Designing a minibinder against a bacterial SnoaL-like domain-containing protein

Target sequence: MFTSPNPALNANKQVVYRILRELLDAGHWEKADELLSAEYLQHNPNAQSGRDAVVDYFTKVLKVKPQPLPERLNMKIIAVVAESDLVTVLYPRTVRDPKVAGGSYTTTWYDTWRIKDGKAVEHWDPALLGEVPDLR

Starting binder sequence: SGVVKKEFEDMVELNVDQIDTYDKLIQLVRYLISMAERMLKNPDITKEEKKYLKKLKKALKKLLKEVKKAIKKGEKEITLEEAEKKFAKVFKAQ

A model of the two together, with the target as the first chain:
């Protein structure tokens, strides 16, 4: 999923793979300066822009501690699509169905990163105001 | 006071509907604890709000310990209903 026969797209997908595996899954936020630009523009209304803000959120707010790197990502992924300087990852998302007691339904989450010079410089997701960032 | 309680209840209500794993649950609990700690540093909170926030933080830390034990036992999935009950218990104790 994180490869492409196009070398530029392959490189961009690999940056995203490292973000998911090393930062988000394993909590190795000391690696953030290798993968995120200092200004890292954030379009999620619940999160601040900047690499330092992302690192502080996970290490100081969520108090995530580093774990061994996983052999497989801890998340289910529907697709990874790369075009131009963008990479989008699609995920299933299970949510409570308010019309069915004890019931749920599946919808879709996504992350889109813009990659420049081997780093993520910009991020989008479909969060609404009030959603806690990055519940995984 | 009632304003702070409603603010925390609203945060849970907006987020609990997707909590189907203990990994998501622990993240929400940690987030709420950090928000309570931030609010306790605000010089404008009343004595009643400060007292409520300290009690809420204690209840959330108790839940955090419970969730950590479940994760250590290898529990991965939680029903949405069970997640809601855990937070209802937190707010009922306040």
């Amino acid at each position: 999923m994180f490869t492409s026969p196009n070398p530029a797209l392959n490189a961009n997908k690999q940056v995203v793979y490292r973000i998911l595996r090393e930062l988000l899954d394993a909590g190795h936020w000391e690696k953030a300066d290798e993968l995120l630009s200092a200004e890292y523009l954030q379009h999620n209304p619940n999160a601040q822009s900047g690499r330092d803000a992302v690192v502080d959120y996970f290490t100081k707010v969520l108090k995530v501690k580093p774990q061994p790197l996983p052999e497989r990502l801890n998340m289910k992924i529907i697709a990874v699509v790369a075009e131009s300087d963008l990479v989008t990852v699609l995920y299933p998302r299970t949510v409570r169905d308010p019309k069915v007691a004890g019931g749920s339904y599946t919808t879709t989450w996504y992350d889109t990163w813009r990659i420049k010079d081997g780093k993520a410089v910009e991020h989008w997701d479909p969060a609404l105001l009030g959603e806690v960032p990055d519940l995984r | 006071s009632g304003v702070v309680k409603k603010e925390f209840e609203d945060m849970v209500e907006l987020n609990v509907d997707q909590i189907d794993t203990y990994d998501k649950l622990i993240q929400l609990v940690r987030y709420l604890i950090s928000m309570a700690e931030r609010m306790l540093k605000n010089p404008d909170i009343t004595k009643e709000e400060k007292k409520y926030l300290k009690k809420l933080k204690k209840a959330l830390k108790k839940l955090l310990k419970e969730v950590k034990k479940a994760i250590k036992k290898g529990e991965k999935e939680i029903t949405l209903e069970e997640a809601e009950k855990k937070f209802a218990k937190v707010f009922k104790a306040q």

All structures and binding outcomes here are computed predictions, not measurements.

1. Together, L14T, K24E and E84D in the binder are expected to lower affinity sharply relative to the starting design, the initial baseline. There, binder L14 rests on target G130, K24 lies against target R136, and E84 forms a salt bridge with target R96. The mutant cannot be placed reliably on the target. A smaller nonpolar surface at 14, a reversed charge at 24 or a shorter reach at 84 could each contribute.

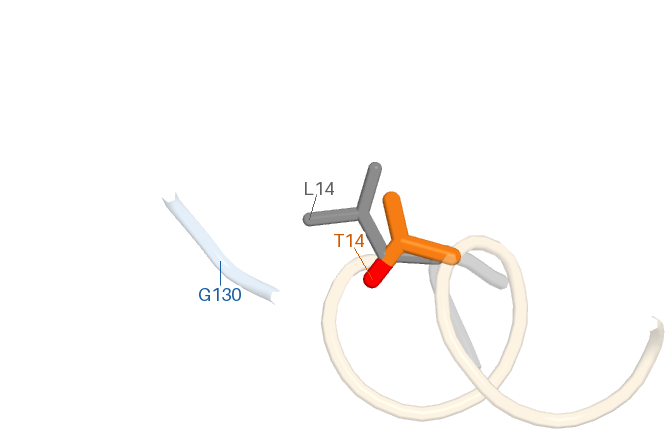
L14T near target G130, overlaid on the earlier pose, with the old side chain gray, the new one orange and the target blue. Throughout, dashed lines are the polar contacts of just the one model drawn; the description keeps to bonds found in a majority of the models.

2. The Q18L mutant is predicted to bind far more weakly than the baseline. Binder Q18, in helix 1, hydrogen-bonds to target R93 and touches target L135. Leucine offers nonpolar contact but no side-chain hydrogen bond, which may be why no convincing complex emerges.

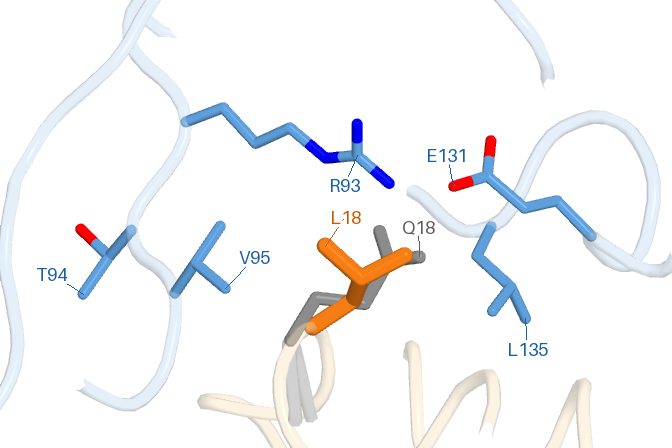
Q18L overlaid on the earlier pose, near target R93, V95 and L135.

3. With Q18Y, D20Q and Y31L, modelled binding comes out much weaker than for the baseline. The changes replace the binder amide that bonds to target R93 and the helix 2 ring that lies against target Y57 and V132. Binder D20, in a loop, has no lasting contact to lose. The mutant's placement is uncertain, and no single change can be blamed.

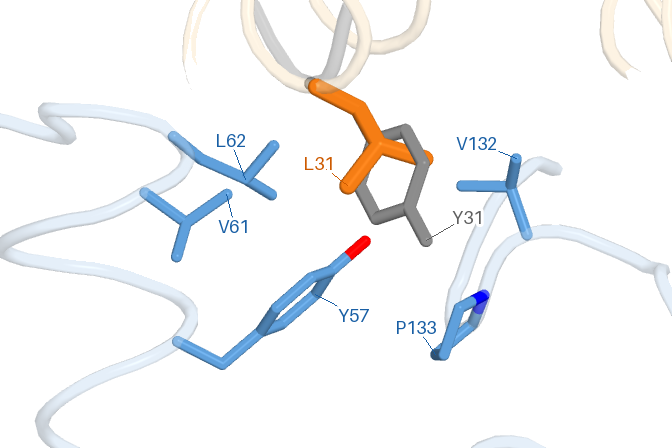
Y31L with target Y57, V61, L62, V132 and P133.

4. Predicted engagement of the target by the N15Y mutant falls steeply. In the baseline, binder N15 in helix 1 hydrogen-bonds to the backbone of target G130 and V132 and nestles against target E131 and V132. A short amide suits exposed loop backbone. The bulky tyrosine probably cannot reproduce that fit, and the mutant finds no settled position.

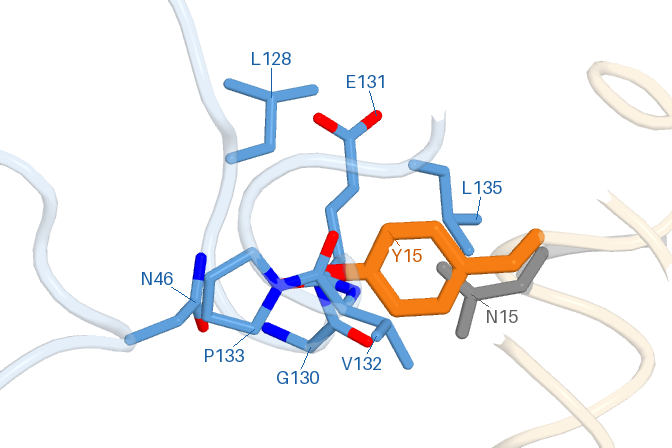
N15Y overlaid on the earlier pose, near target G130, E131 and V132.

5. For N15Y, Q18R and D20E, computed affinity shows a large decline from the baseline. The binder loses the amides that bond to the target's G130 and V132 backbone and to its R93, and no dependable arrangement results. Arginine might also repel target R93, but N15Y is damaging alone, so the cost of the other changes is unknown.

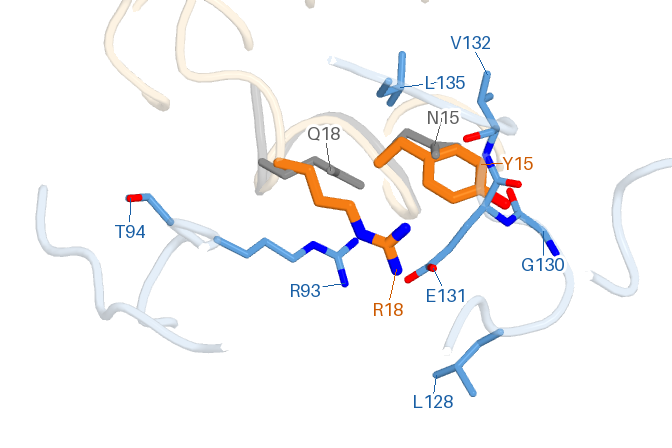
N15Y and Q18R overlaid on the earlier pose, near target R93, G130, V132 and L135.

6. The change R30D is predicted to hurt binding severely. Binder R30, in helix 2, leans on target L62, whereas the mutant has no well-defined binding mode. Arginine's long carbon chain can cover a leucine in a way that short, charged aspartate cannot, though the charge reversal may matter too.

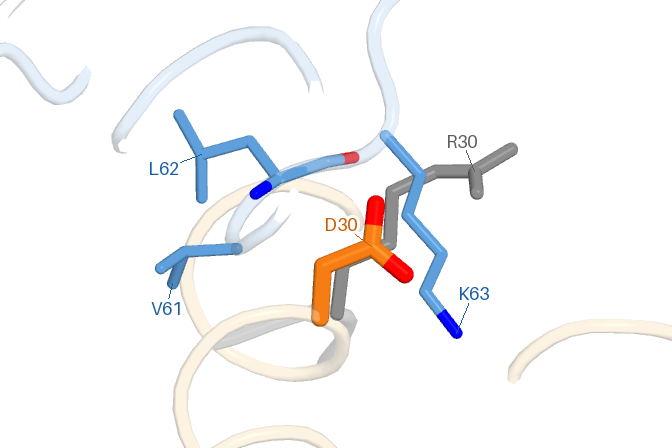
R30D overlaid on the earlier pose, near target V61, L62 and K63.

7. V16I in the binder is expected to raise affinity for the target. Neither valine nor isoleucine at this helix 1 position touches the target consistently, but binder M11 now reaches target G130. The extra methyl group may act indirectly, by adjusting how the helix sits. V16I is carried forward into the baseline.

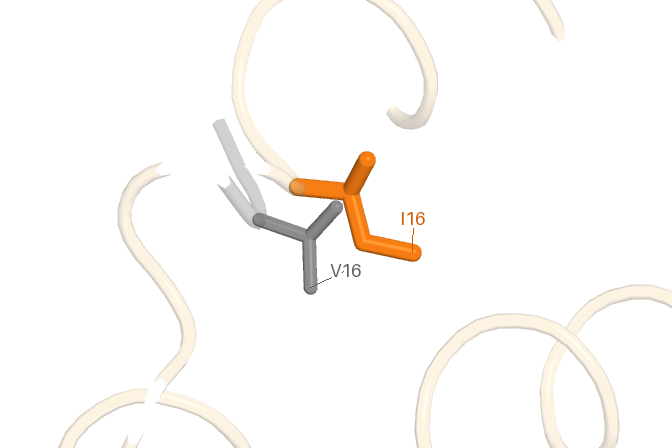
V16I, with no target residue close enough to be drawn.

8. The Q18L mutant, now built with V16I, is predicted to bind far more weakly than the baseline. Binder Q18 still hydrogen-bonds to target R93 in that baseline, and leucine again leaves the complex unresolved. The same result in both backgrounds supports a need for the polar side chain.

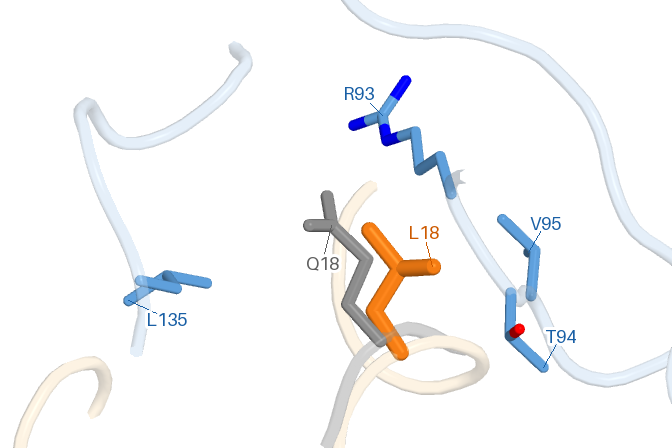
Q18L overlaid on the earlier pose, near target R93, T94, V95 and L135.

9. With N15A, Q18D and L80E, computed binding comes out far below the baseline. Alanine cannot make binder N15's side-chain bonds to target G130 and V132, aspartate has less reach than Q18 toward target R93, and glutamate replaces the helix 4 leucine resting on target R96. No reliable complex forms, suggesting that acids near these arginines do not substitute for the original fit.

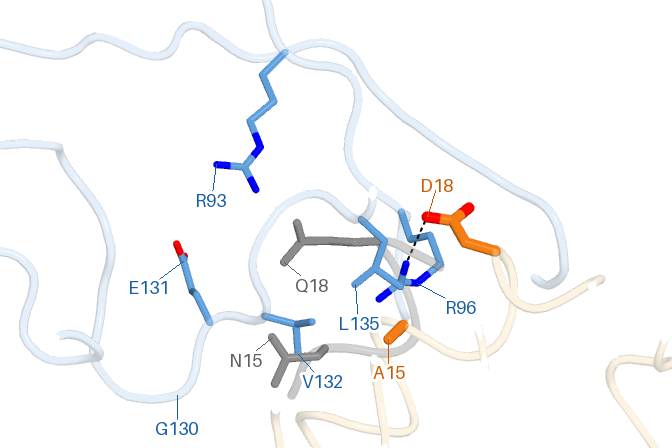
N15A and Q18D with target R93, R96, G130 and V132.

10. Modelled engagement of the target by the D17Q mutant drops greatly. Binder D17, in helix 1, lies against target R96, and their backbones share a hydrogen bond. Glutamine could in principle keep that bond, yet the mutant has no clear placement. Losing the negative charge may matter, since D17 forms a salt bridge with target R96 in the starting design, although not in this baseline.

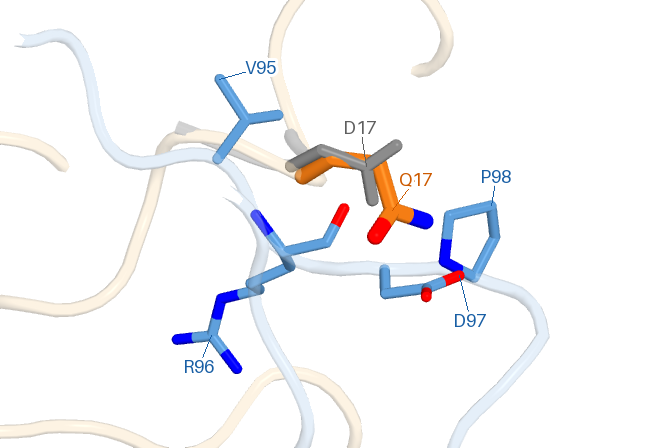
D17Q overlaid on the earlier pose, near target V95, R96, D97 and P98.

11. For I78Y, predicted affinity declines from the baseline. Neither side chain at this binder loop position holds a steady contact with the target, and the mutant even gains a salt bridge between binder E84 and target R96. The contacts do not explain the decline.

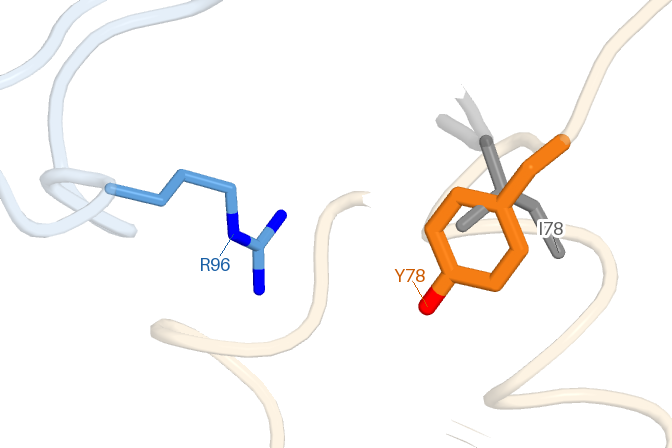
I78Y with target R96.

12. The changes D23E, I26K and Y31F are together predicted to help binding. All lie in helix 2. Binder Y31 touches target Y57 and V132, whereas F31 sits against target N46 and the loop from G130 to P133. Binder D23 only grazes target R136, and E23, I26 and K26 make no persistent contact. Elsewhere, binder L14 gains contact with target E131, and Q18 with target R93 and V95. Shedding the hydroxyl may let the ring settle against the loop, but no mutant isolates that effect. All three changes join the baseline.

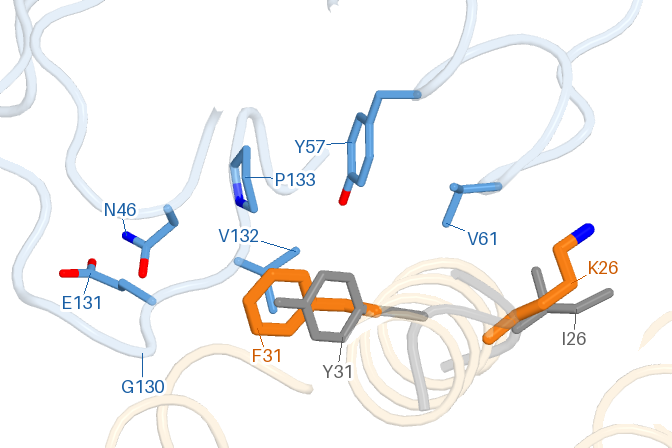
Y31F and I26K with target N46, Y57, V61 and G130 to P133.

13. With Q27I, predicted binding comes out about equal to the baseline. Binder Q27, in helix 2, touches target L62, V132 and L135 and hydrogen-bonds to the backbone of target P133, D134 and R136. Isoleucine keeps only the leucine contacts. Binder D17 and L80 pick up target P98, while Q18 leaves target V95 and F31 leaves target N46 and G130. Nonpolar contact may offset the lost bonds. The baseline keeps Q27.

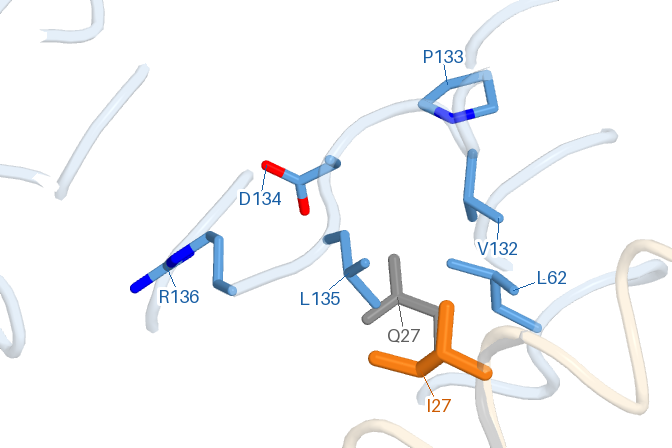
Q27I with target L62 and V132 to R136.

14. Expected engagement of the target by the F31L mutant wanes drastically. The baseline's F31 ring spans target N46 and G130 to P133, while the mutant cannot be positioned with confidence. Leucine is also hydrophobic, so the ring's size or flat shape seems to matter.

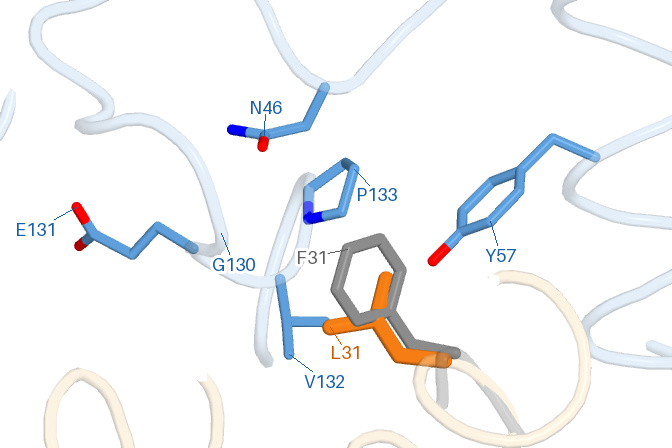
F31L overlaid on the earlier pose, near target N46, Y57 and G130 to P133.

15. For R38E, modelled affinity falls far below the baseline. Binder R38, in helix 2, has no stable target contact, yet reversing its charge leaves no credible complex. The contacts offer no explanation, though longer-range electrostatics or the binder's own fold could be involved.

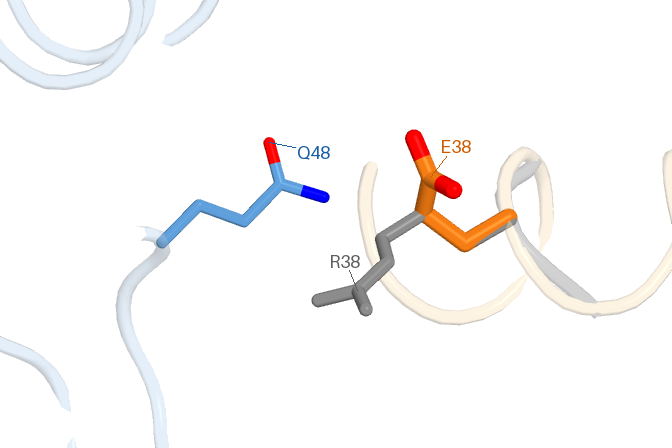
R38E overlaid on the earlier pose, near target Q48.

16. The change F31I is predicted to hurt binding greatly. It removes the binder ring that meets target N46 and G130 to P133, and the mutant's position is left undetermined. Like leucine, isoleucine probably lacks the broad face that this surface accommodates.

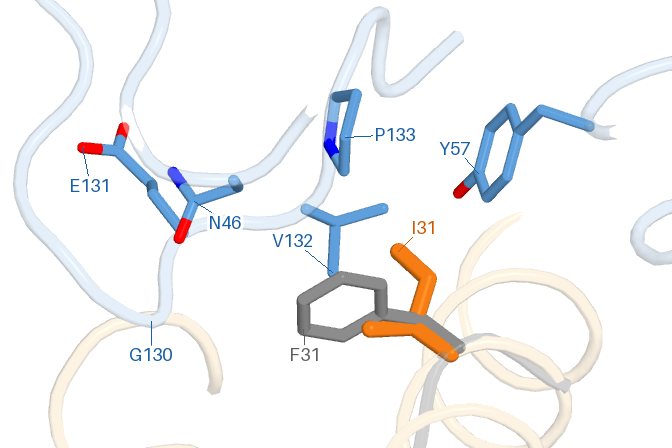
F31I overlaid on the earlier pose, near target N46, Y57 and G130 to P133.

The best design overall is mutant 12, which carries V16I, D23E, I26K and Y31F and is predicted to bind far more strongly than the start, with a confidently modelled interface.

Final binder sequence: SGVVKKEFEDMVELNIDQIDTYEKLKQLVRFLISMAERMLKNPDITKEEKKYLKKLKKALKKLLKEVKKAIKKGEKEITLEEAEKKFAKVFKAQ

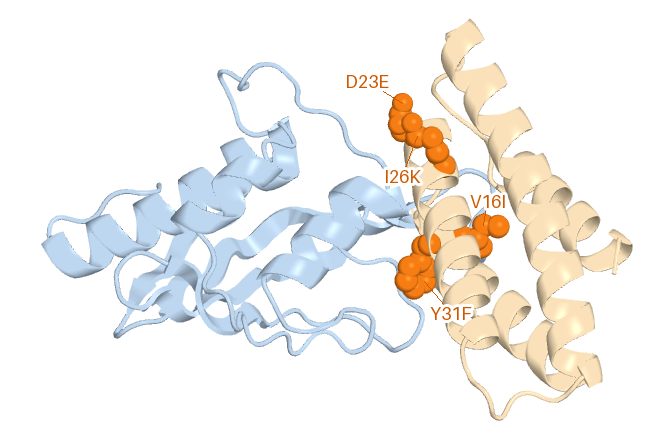
The whole final complex, with the target pale blue, the binder pale orange and side chains that differ from the start as orange spheres.

The predictions favor a binder that holds both the target's L128 to R136 loop and its R93 to R96 strand. In binder helix 1, they favor a short amide at 15 for the backbone of target G130 and V132, aspartate at 17 beside target R96, and glutamine at 18 for target R93 and E131. Nonpolar binder residues support these, with M11 and L14 against target G130 and L80 against target R96.

In helix 2, the predictions favor an aromatic ring at 31, phenylalanine in the best design, and a long side chain such as arginine at 30 against target L62. Position 27 accepts glutamine or isoleucine. Binder I16, R38 and I78 are also preferred, for less evident reasons. The changes to avoid are tyrosine at 15 or 78, glutamine at 17, leucine at 18, leucine or isoleucine at 31, and charge reversal at 30 or 38.